The target is a winged helix-turn-helix transcriptional regulator from an unclassified Crossiella, and the sequence shown may be only one domain of it. Proteins of this family typically bind DNA and control whether nearby genes are read.

Target sequence: MTQVIGRQARCAIARGVDLLGDKWALLIAREACWGRTRFSEFRRNLGIAPDVLANRLAALVHEGVLERRAYRDTGARAREEYVLTPAGHDLLFVLAGLAHWGREHRPLPESSSPVYTDADTGEQVELCFVTKDGRRVALDRVDAGTGPVSPRPSRPCG

The binder is a minibinder, a small helical protein of 81 residues.

Starting binder sequence: SAQEAYNRLFEENEDFEPADPAEMFAELREYAREHERRFGPGDFTFTAEDEEFLRRLFERQGASPEEIEELIRRMREIAAQ

A model of the two together, with the target as the first chain:
């Protein structure tokens, strides 16, 4: 039986949604990208129910988006810090896309939205599609479809 | 319910940093189930036994004596509502 969603779904988007289809997962990832590492920081900045936050942090660790790192002070009991893994950092692509969409289609007066910059120059950057040789393709000229696949029949991807 | 009361406690105490949040909330969840079996769903009754459980839990989670007293005081206020 082919799953539409979940870690065994044949569509890569469906596999991502299995974890990231919860708003708290993406918002926690956003806070982690901004340098938050502690339960109290996530709780305070998100206003998320504490038990939900604890559960979501554990799930993100289990899925490899965050890793637990012990905070050690003079041999006292270790405390939890939650740090992005390389896989978690790749969520910047998702967050940047979501920020663009939200800014364009759900604007709110006198609000700010995330901006992303080149770490070396401070220059603001944006997402775009490029061909393998680096030519930019305007979004309205991008066709979506399924790529080359294994011999097995595949299900449509959303 | 007991679970709702525990969540309110930590919503009201934004600065508390448990050593292991997942472990803490797993223990609270299990304890809340036991509390519901004893007192039924609905109203939260905060007994001396409940207080001792929370003191020990908060101590294991790294709370200072001052933090424990404040957390317990706030829990009593929540339970009185």
């Amino acid at each position: 039986m082919t799953q539409v969603i979940g870690r065994q779904a044949r569509c890569a988007i469906a596999r991502g949604v299995d974890l990231l289809g919860d708003k708290w997962a993406l918002l926690i990832a956003r806070e982690a990208c901004w340098g938050r590492t502690r339960f109290s920081e996530f709780r305070r900045n998100l206003g998320i129910a504490p038990d939900v936050l604890a559960n979501r942090l554990a799930a993100l660790v289990h899925e490899g988006v965050l890793e637990r790192r012990a905070y050690r002070d003079t041999g006292a009991r270790a405390r939890e810090e939650y740090v992005l893994t390389p896989a978690g950092h790749d969520l910047l692509f998702v967050l940047a896309g979501l920020a663009h969409w939200g800014r364009e289609h759900r604007p709110l007066p006198e609000s700010s939205s995330p901006v992303y910059t080149d770490a070396d120059t401070g220059e603001q950057v944006e997402l775009c599609f490029v061909t393998k040789d680096g030519r930019r393709v305007a979004l309205d000229r991008v066709d979506a479809g399924t790529g080359p696949v294994s011999p097995r029949p595949s299900r449509p991807c959303g | 319910s007991a679970q709702e009361a525990y969540n309110r406690l930590f919503e009201e105490n934004e600065d508390f940093e448990p050593a292991d949040p997942a472990e803490m909330f797993a223990e609270l969840r299990e304890y809340a189930r036991e509390h519901e079996r004893r007192f039924g769903p609905g109203d939260f009754t905060f007994t001396a036994e409940d207080e001792e459980f929370l003191r020990r839990l908060f101590e294991r989670q790294g709370a200072s004596p001052e933090e424990i007293e404040e957390l317990i005081r706030r829990m009593r206020e929540i339970a009185a509502q």

Nothing here is measured at the bench: the structures are computed, and each call of better or worse rests on how a structure prediction model scores the interface.

In the starting design, three parts of the binder meet the target. On helix 1, N7 packs against the target's P50 and D51 and hydrogen-bonds to D51, through both its backbone and its side chain, while F10 and E11 rest on P50. The loop that follows is rich in acids, and it faces a part of the target rich in arginines. There, E14 pairs with the target's R43, D15 with R44 and D20 with R68, although D20 also lies near the like-charged E80. E17 packs on R38, F39 and S40 and hydrogen-bonds to the backbone of F39 and to S40, while P18 sits on F39 and the backbone of A19 bonds to that of E80. Finally, at the start of helix 2, P21 packs on F39, and one turn on, F25 covers P50, D51 and A54.

In each design below, replacements are made in the parent sequence, meaning the best design so far. At first, that is the starting design.

### F16→S + P21→Q + R60→E

Swap in F16→S + P21→Q + R60→E and the model predicts a weaker binder. F16, in the acidic loop, only grazes the target's S40, whereas S16 hydrogen-bonds to R77. At the start of helix 2, Q21 packs on F39 just as P21 did. Position 60, on helix 3, has no steady contact either way. The whole pose shifts, however: E11 gains a salt bridge with R43 and F10 reaches F39, but N7 loses its hydrogen bonds to D51 and its packing on P50. That lost polar anchor may explain the drop, though the three replacements cannot be told apart. The parent sequence is unchanged.

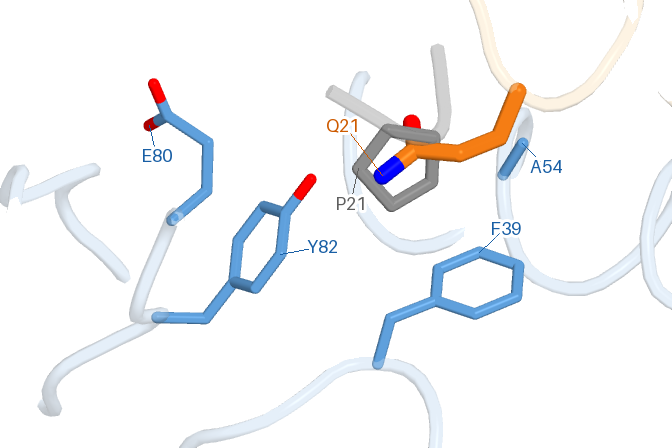
Close-up of P21→Q near the target's F39, A54, E80 and Y82, with the old side chain in gray, the new one in orange and the target's residues in blue. Only one of the repeated predictions is pictured each time, with dashes for its possible hydrogen bonds; some don't hold up in repeat predictions, and the text doesn't count them.

### P18→V + A19→G + E23→D

Within the binding region, P18→V + A19→G + E23→D is predicted to disfavor binding to the target. In the loop, P18 packs on the target's F39, but V18 merely grazes R77. Next to it, G19 loses the backbone bond that A19 made to E80. D23, on helix 2, gains a salt bridge with R68 where E23 had no steady contact. Nearby, E17 gives up its packing on F39 and its hydrogen bonds to the backbone of F39 and S40, and takes up a salt bridge with R79. The new charge pairs apparently do not repay the contacts lost around F39, but no single replacement can be blamed. The parent sequence stays as it was.

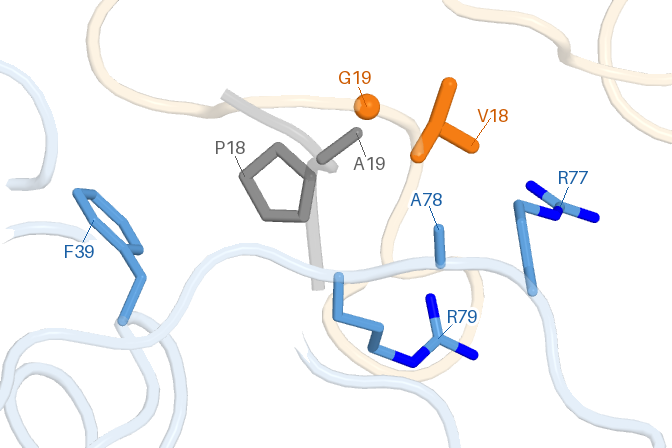
Close-up of P18→V and A19→G near the target's F39, R77, A78 and R79.

### Q61→H

Upon Q61→H, the complex with the target is predicted to form as readily as before. Q61 lies on helix 3 and has no steady contact with the target; H61 comes just close enough to graze R77. Elsewhere, F25 adds some packing on F39. A position that does so little at the interface, before or after, probably has little influence on it. The replacement is not carried forward.

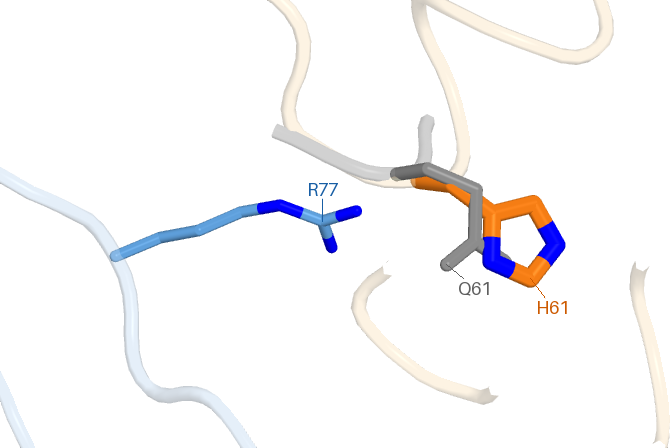
Close-up of Q61→H near the target's R77.

### F25→V

F25→V is likely a setback, and the predicted loss is large. F25 sits on helix 2, against the target's P50, D51 and A54. V25 still touches all three, so the list of its own contacts does not reveal the problem. The visible loss is at N7, which no longer packs on D51 or hydrogen-bonds to it, while the backbone of F10 gains a bond to R43. Valine is smaller than phenylalanine and has no aromatic ring, so it probably fills this part of the interface less well. The parent sequence keeps F25.

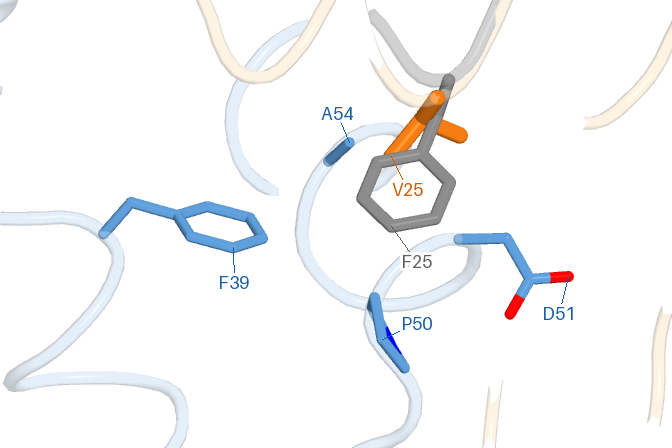
Close-up of F25→V near the target's F39, P50, D51 and A54.

### E11→D + E17→K + F25→V

Swap in E11→D + E17→K + F25→V and the binder is predicted to end up much weaker. The model no longer settles on a trustworthy placement, so there are no new contacts to read. What is at stake is clear from the parent sequence: E11 packs on the target's P50 from helix 1, E17 holds R38, F39 and S40 from the loop, and F25 covers P50, D51 and A54 from helix 2. F25→V alone already brings a large predicted loss, so the share of the other two is unknown. K17 would also bring a positive charge close to the target's R38, which is likely unfavorable. None of the three is kept.

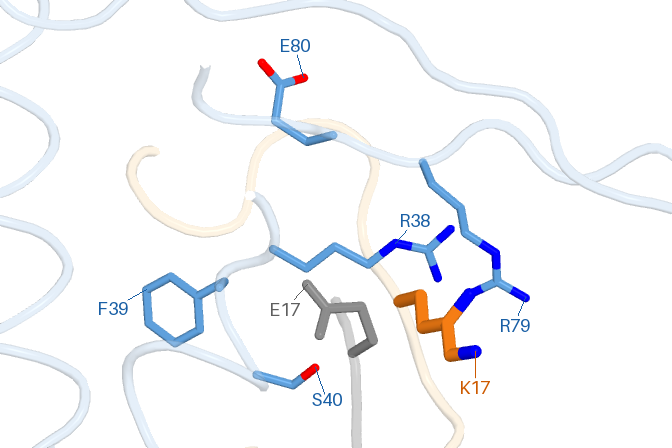
Close-up of E17→K near the target's R38, F39, S40, R79 and E80.

### F25→R

Within the binding region, F25→R is predicted to disfavor binding to the target strongly. This is the same helix 2 position, where phenylalanine lies against the target's P50, D51 and A54. With R25, the model cannot place the binder reliably. One might hope for a salt bridge between R25 and the acidic D51, but no dependable model shows one. A long, charged side chain is probably a poor substitute for an aromatic ring beside P50 and A54. F25 remains in the parent sequence.

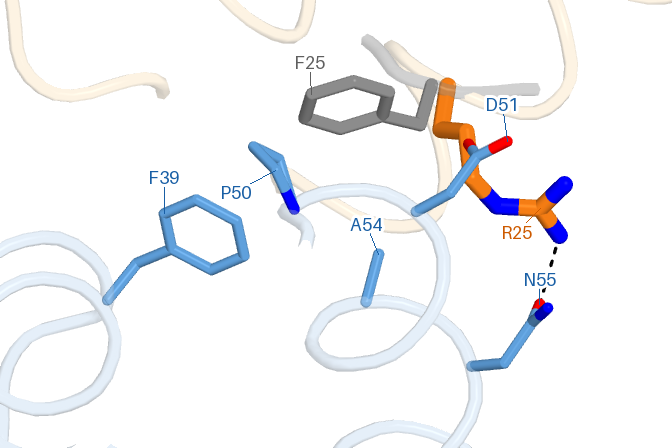
Close-up of F25→R near the target's F39, P50, D51, A54 and N55.

### E17→W

Upon E17→W, the complex with the target is predicted to form far less readily. In the loop, E17 does several jobs at once: it packs on the target's R38, F39 and S40, and its side chain hydrogen-bonds to S40 and to the backbone of F39 and S40. With W17, the predicted placement becomes unreliable and none of these contacts can be counted on. Tryptophan is much bulkier and has no negative charge, so it likely cannot replace an acid that is held by hydrogen bonds beside an arginine. E17 stays.

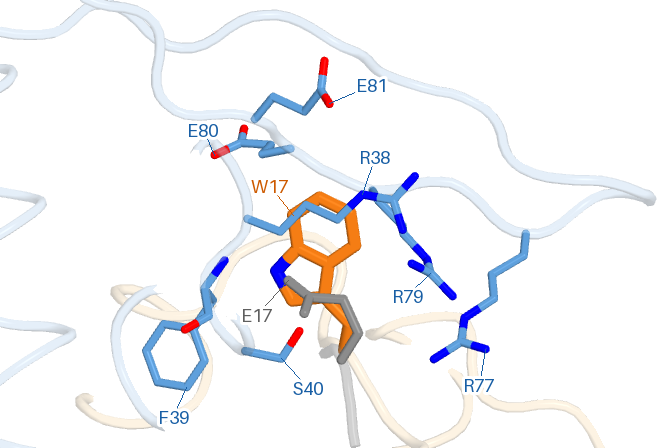
Close-up of E17→W near the target's R38, F39, S40, R77, R79, E80 and E81.

### P21→K

P21→K is likely a setback. At the start of helix 2, K21 packs on the target's F39 just as P21 does, so its own contact does not account for the result. The change appears next door, where E17 loses its packing on F39 and its hydrogen bonds to the backbone of F39 and S40, and pairs with R79 instead. Q3 and E11 also pick up packing, on D51 and R43. Lysine adds a positive charge on a side of the binder that faces many arginines, which may be part of the cost. The parent sequence keeps P21.

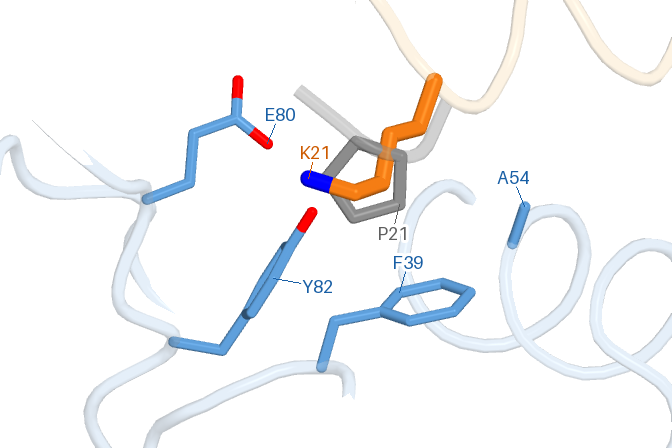
Close-up of P21→K near the target's F39, A54, E80 and Y82.

### E17→D + F25→M + Q61→Y

Swap in E17→D + F25→M + Q61→Y and the model again predicts a weaker binder. In the loop, D17 keeps its packing on the target's R38 and S40 and its hydrogen bonds to S40 and to the backbone of F39 and S40. It loses the packing on F39, but its own backbone now bonds to R79. On helix 2, M25 still packs on P50 and D51 but no longer on A54, which A22 touches instead. Y61, on helix 3, has no steady contact. N7 loses its hydrogen bonds to D51 and its packing on P50, while the backbone of F10 bonds to R43. Since D17 retains most of its role, the losses around F25 and N7 look the more likely cause, but this design cannot separate them. Nothing is carried forward.

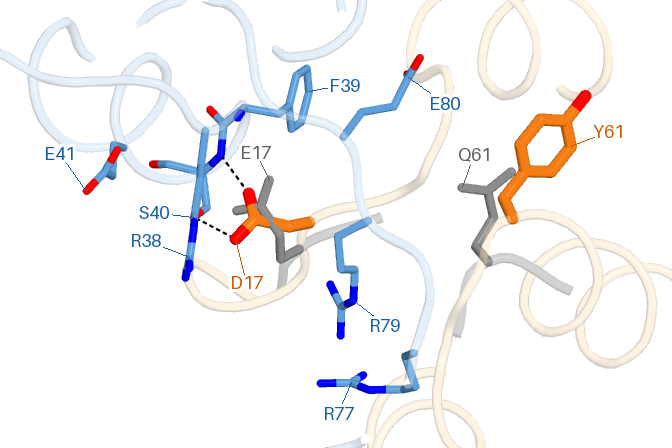
Close-up of E17→D and Q61→Y near the target's R38, F39, S40, E41, R77, R79 and E80.

### N7→F + E17→N + D20→N

Within the binding region, N7→F + E17→N + D20→N is predicted to disfavor binding to the target. On helix 1, F7 still packs on the target's D51 but loses the hydrogen bonds to it and the packing on P50. In the loop, N17 keeps its hydrogen bonds to S40 and to the backbone of F39 and S40, yet no longer packs on R38 or F39. N20 only grazes R68, where D20 formed a salt bridge. Several small gains, such as backbone bonds from F10 and E11 to R43, do not offset this. Asparagine is neutral, so the two loop replacements give up negative charge facing arginines, a plausible though unisolated cause. The parent sequence is unchanged.

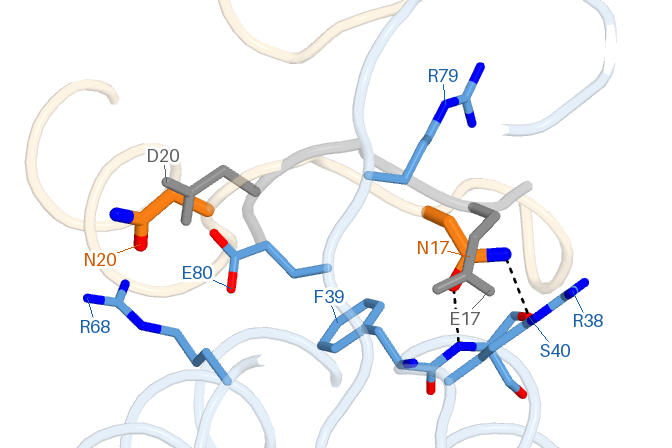
Close-up of E17→N and D20→N near the target's R38, F39, S40, R68, R79 and E80.

### E17→D

Upon E17→D, the complex with the target is predicted to form more readily. In the loop, D17 gives up packing on the target's F39 but keeps R38 and S40, along with its hydrogen bonds to S40 and to the backbone of F39 and S40. It adds a salt bridge with R38, and its backbone bonds to R79. Around it, the backbone of E14 bonds to R44, P21 reaches A54, and E67 pairs with R79. The shorter acid keeps the negative charge and seems to fit this spot better. The same replacement was part of a weaker design alongside F25→M and Q61→Y, so the cost there probably came from those companions. D17 is carried forward in the new parent sequence.

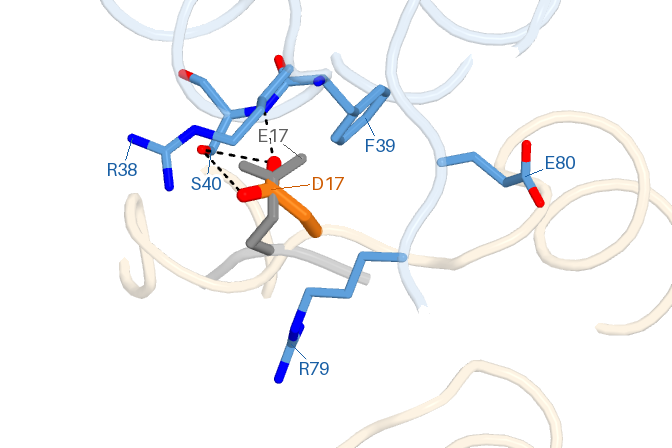
Close-up of E17→D near the target's R38, F39, S40, R79 and E80.

### G62→F

G62→F is likely a setback, with a large predicted loss. G62 sits in the loop after helix 3, where its backbone bonds to the target's R79. With F62, the model no longer gives a dependable placement, so that bond cannot be relied on. Glycine has no side chain beyond a hydrogen, and a large aromatic ring probably crowds a spot where the backbone itself comes close to the target. The parent sequence keeps G62.

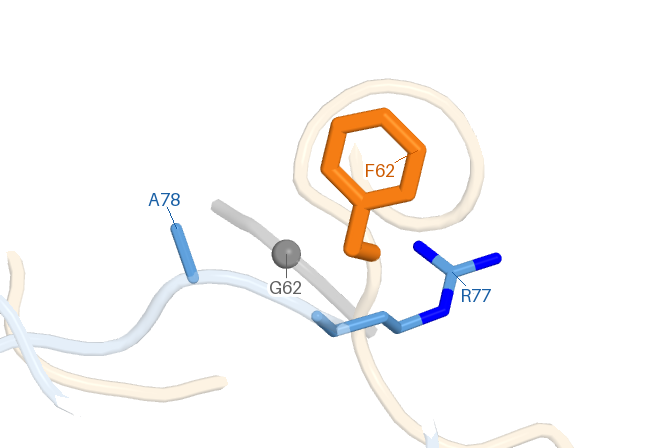
Close-up of G62→F near the target's R77 and A78, with the variant laid onto the earlier design's pose.

### Q3→M + A19→I + R73→A

Swap in Q3→M + A19→I + R73→A and the binder is predicted to end up stronger. On helix 1, M3 grazes the target's D51 much as Q3 did. In the loop, A19 only grazes E80, whereas the backbone of I19 bonds to R68. Position 73, on helix 4, has no steady contact before or after. The backbone of F10 also gains a bond to R43. The new backbone bonds may contribute, but these contacts are modest and the three replacements were never separated, so none can take the credit. All three join D17 in the new parent sequence.

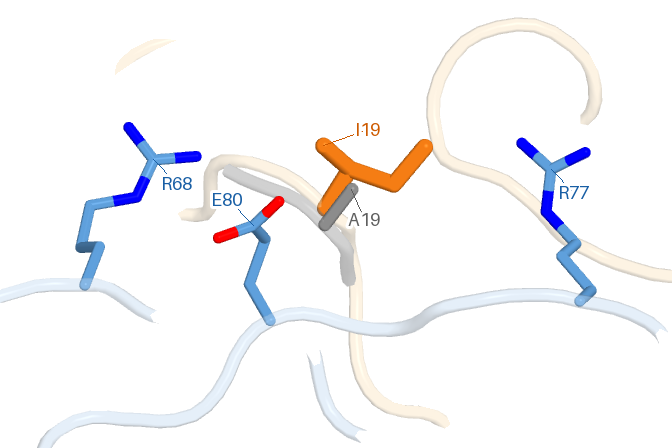
Close-up of A19→I near the target's R68, R77 and E80.

### E14→D

Within the binding region, E14→D is predicted to have a neutral influence on binding to the target. E14, in the loop, forms a salt bridge with the target's R43, bonds through its backbone to R44 and packs on R44. D14 keeps the first two and loses only the packing. Both side chains are negatively charged, which probably matters more here than the difference in length. The parent sequence keeps E14.

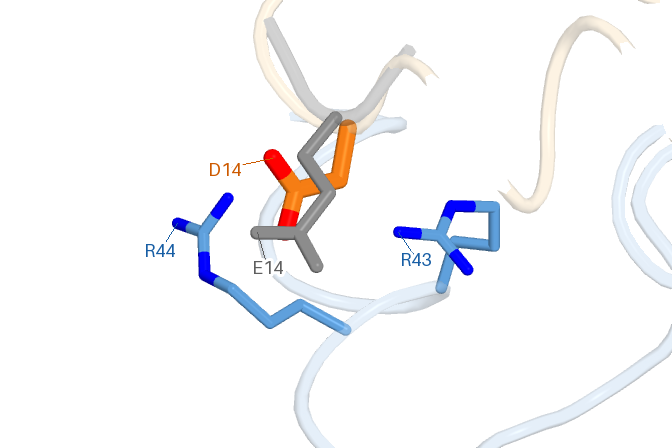
Close-up of E14→D near the target's R43 and R44.

### E11→I

Upon E11→I, the complex with the target is predicted to form about as readily. On helix 1, E11 packs on the target's P50, and its backbone bonds to R43. I11 keeps the packing but loses the bond. Nearby, E14 drops its salt bridge with R43 while D15 gains one with R44. Packing on a proline does not require a charge, so a nonpolar side chain can plausibly do this job, and the neighboring changes seem to cancel out. The parent sequence keeps E11.

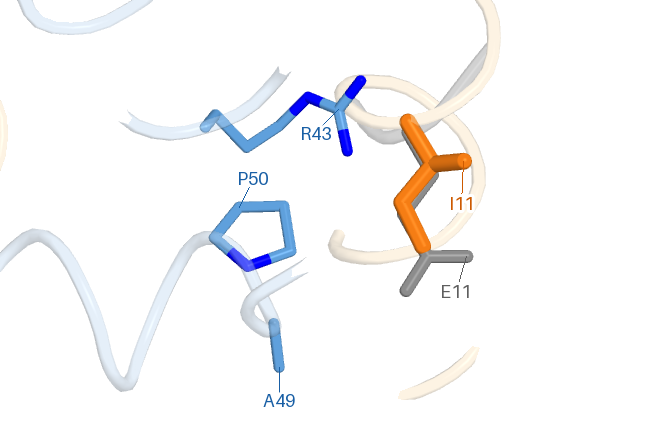
Close-up of E11→I near the target's R43, A49 and P50.

### E11→W + D20→W + P21→L

E11→W + D20→W + P21→L is likely a setback, and a large one. No reliable placement results, so only the parent's contacts can be discussed. There, E11 packs on the target's P50 and bonds through its backbone to R43, D20 packs on R68 and forms a salt bridge with it, and P21 rests on F39 and A54. W20 cannot supply the negative charge that pairs with R68, which is one probable cost. How the loss divides among the three is unknown. All are dropped.

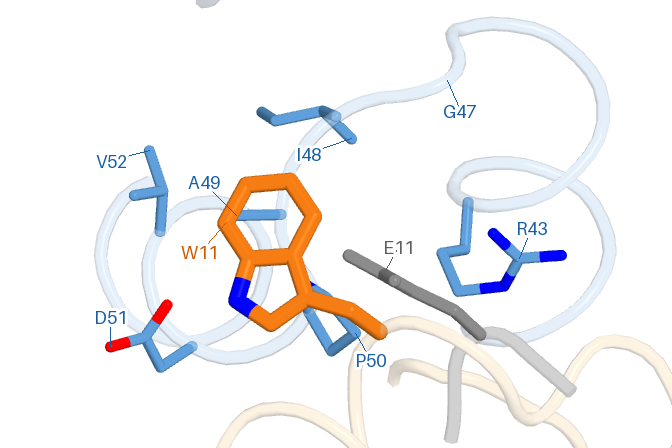
Close-up of E11→W near the target's R43, G47, I48, A49, P50, D51 and V52, with the variant laid onto the earlier design's pose.

### L28→F

Swap in L28→F and the binder is predicted to bind just like the parent sequence. L28 is on helix 2 but has no steady contact with the target, and neither has F28. Small exchanges appear in the loop: the backbone of E14 bonds to the target's R43 instead of R44, its salt bridge with R43 goes, and D15 pairs with R44. One nonpolar side chain replaces another away from the target, which fits the lack of effect. The parent sequence keeps L28.

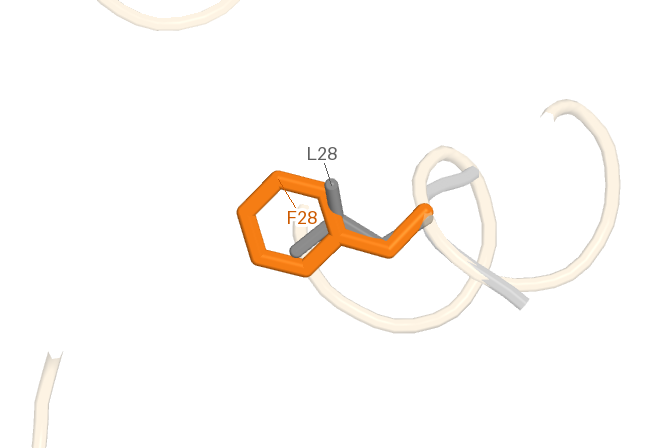
Close-up of L28→F, with no target residue close enough to be drawn.

### E14→K + F16→N + R29→K

Within the binding region, E14→K + F16→N + R29→K is predicted to disfavor binding to the target strongly. In the loop, K14 loses the salt bridge with the target's R43 and the backbone bond to R44, and just grazes S40 and R44. N16 brushes F39 and S40, as F16 does. On helix 2, R29 pairs with D51, while K29 only grazes N55. D15 gains a salt bridge with R44, and the backbones of D17 and G62 bond to R77, yet D20 loses its packing on R68. K14 puts a positive charge beside two arginines, so repulsion is a likely contributor, though the design does not isolate it. The parent sequence is unchanged.

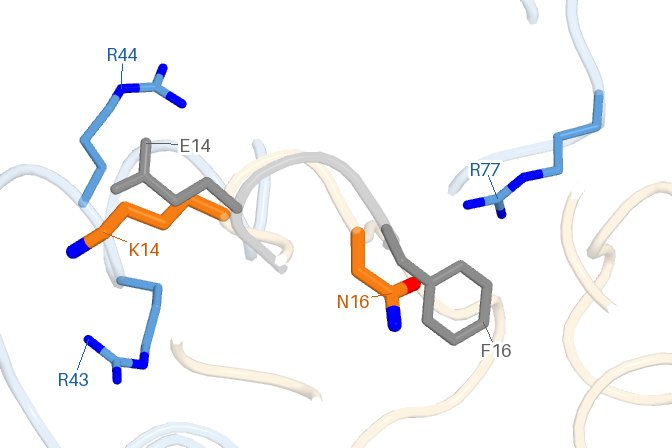
Close-up of E14→K and F16→N near the target's R43, R44 and R77.

### E11→G + E14→D + D17→L

Upon E11→G + E14→D + D17→L, the complex with the target is predicted to form far less readily. On helix 1, G11 keeps its backbone bond to the target's R43 but loses the packing on P50. In the loop, D14 pairs with both R43 and R44 and packs on S40. L17 abandons R38, F39 and S40 and packs on A78 and R79 instead. The pose shifts, and P18 leaves F39 while D20 stops packing on R68; new contacts from E67 to R77 and from M3 to D51 do not make up for this. E14→D alone is neutral, so suspicion falls on the other two, and L17 has neither the charge nor the hydrogen bonds of D17. The parent sequence stands.

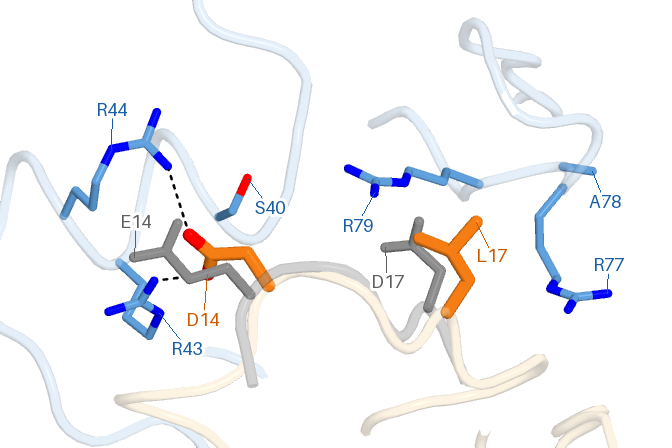
Close-up of E14→D and D17→L near the target's S40, R43, R44, R77, A78 and R79, with the old binder laid onto the new pose.

### The best design and what this target wants

The best design overall carries Q3→M, E17→D, A19→I and R73→A, and it is predicted to bind better than the starting design.

Final binder sequence: SAMEAYNRLFEENEDFDPIDPAEMFAELREYAREHERRFGPGDFTFTAEDEEFLRRLFERQGASPEEIEELIARMREIAAQ

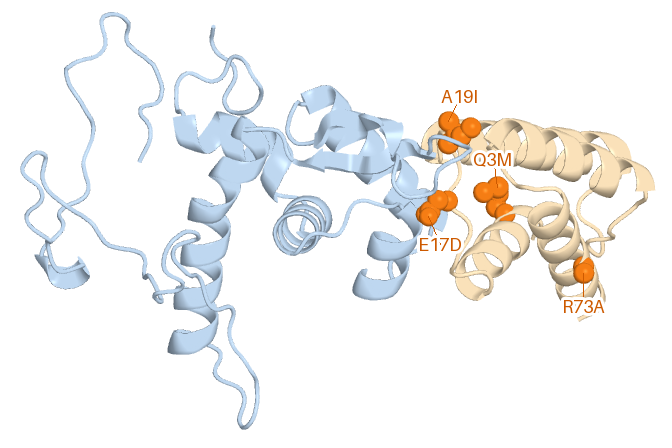
The whole final complex, with the target in pale blue, the binder in pale orange and the side chains that differ from the start as orange spheres.

The predictions favor a binder that sets acids against the target's arginines and an aromatic ring against its P50 and A54. Position 17 is the clearest lesson: a short acid is preferred, reaching R38, S40 and the backbone of F39. Tryptophan alone fails badly there, and lysine, asparagine and leucine appear only in losing combinations. Position 14 accepts either acid, facing R43 and R44. Position 20 probably wants its acid too, for R68, but its alternatives were tried only in company.

Position 25 should stay phenylalanine: valine and arginine each bring a large predicted loss, and methionine sits in a losing set. Proline at 21 is favored over lysine, and glycine at 62 over phenylalanine. N7, with its hydrogen bonds to D51, P18 on F39 and R29, paired with D51, also look worth keeping, on less certain evidence.

Position 11 has some freedom, since isoleucine does as well as glutamate, and positions 28 and 61 tolerate the single replacements tried. Isoleucine at 19 belongs to a winning trio, so its own value remains open. Above all, the predictions advise against putting positive charge next to the target's arginines, or bulk where the binder's backbone lies close to the target.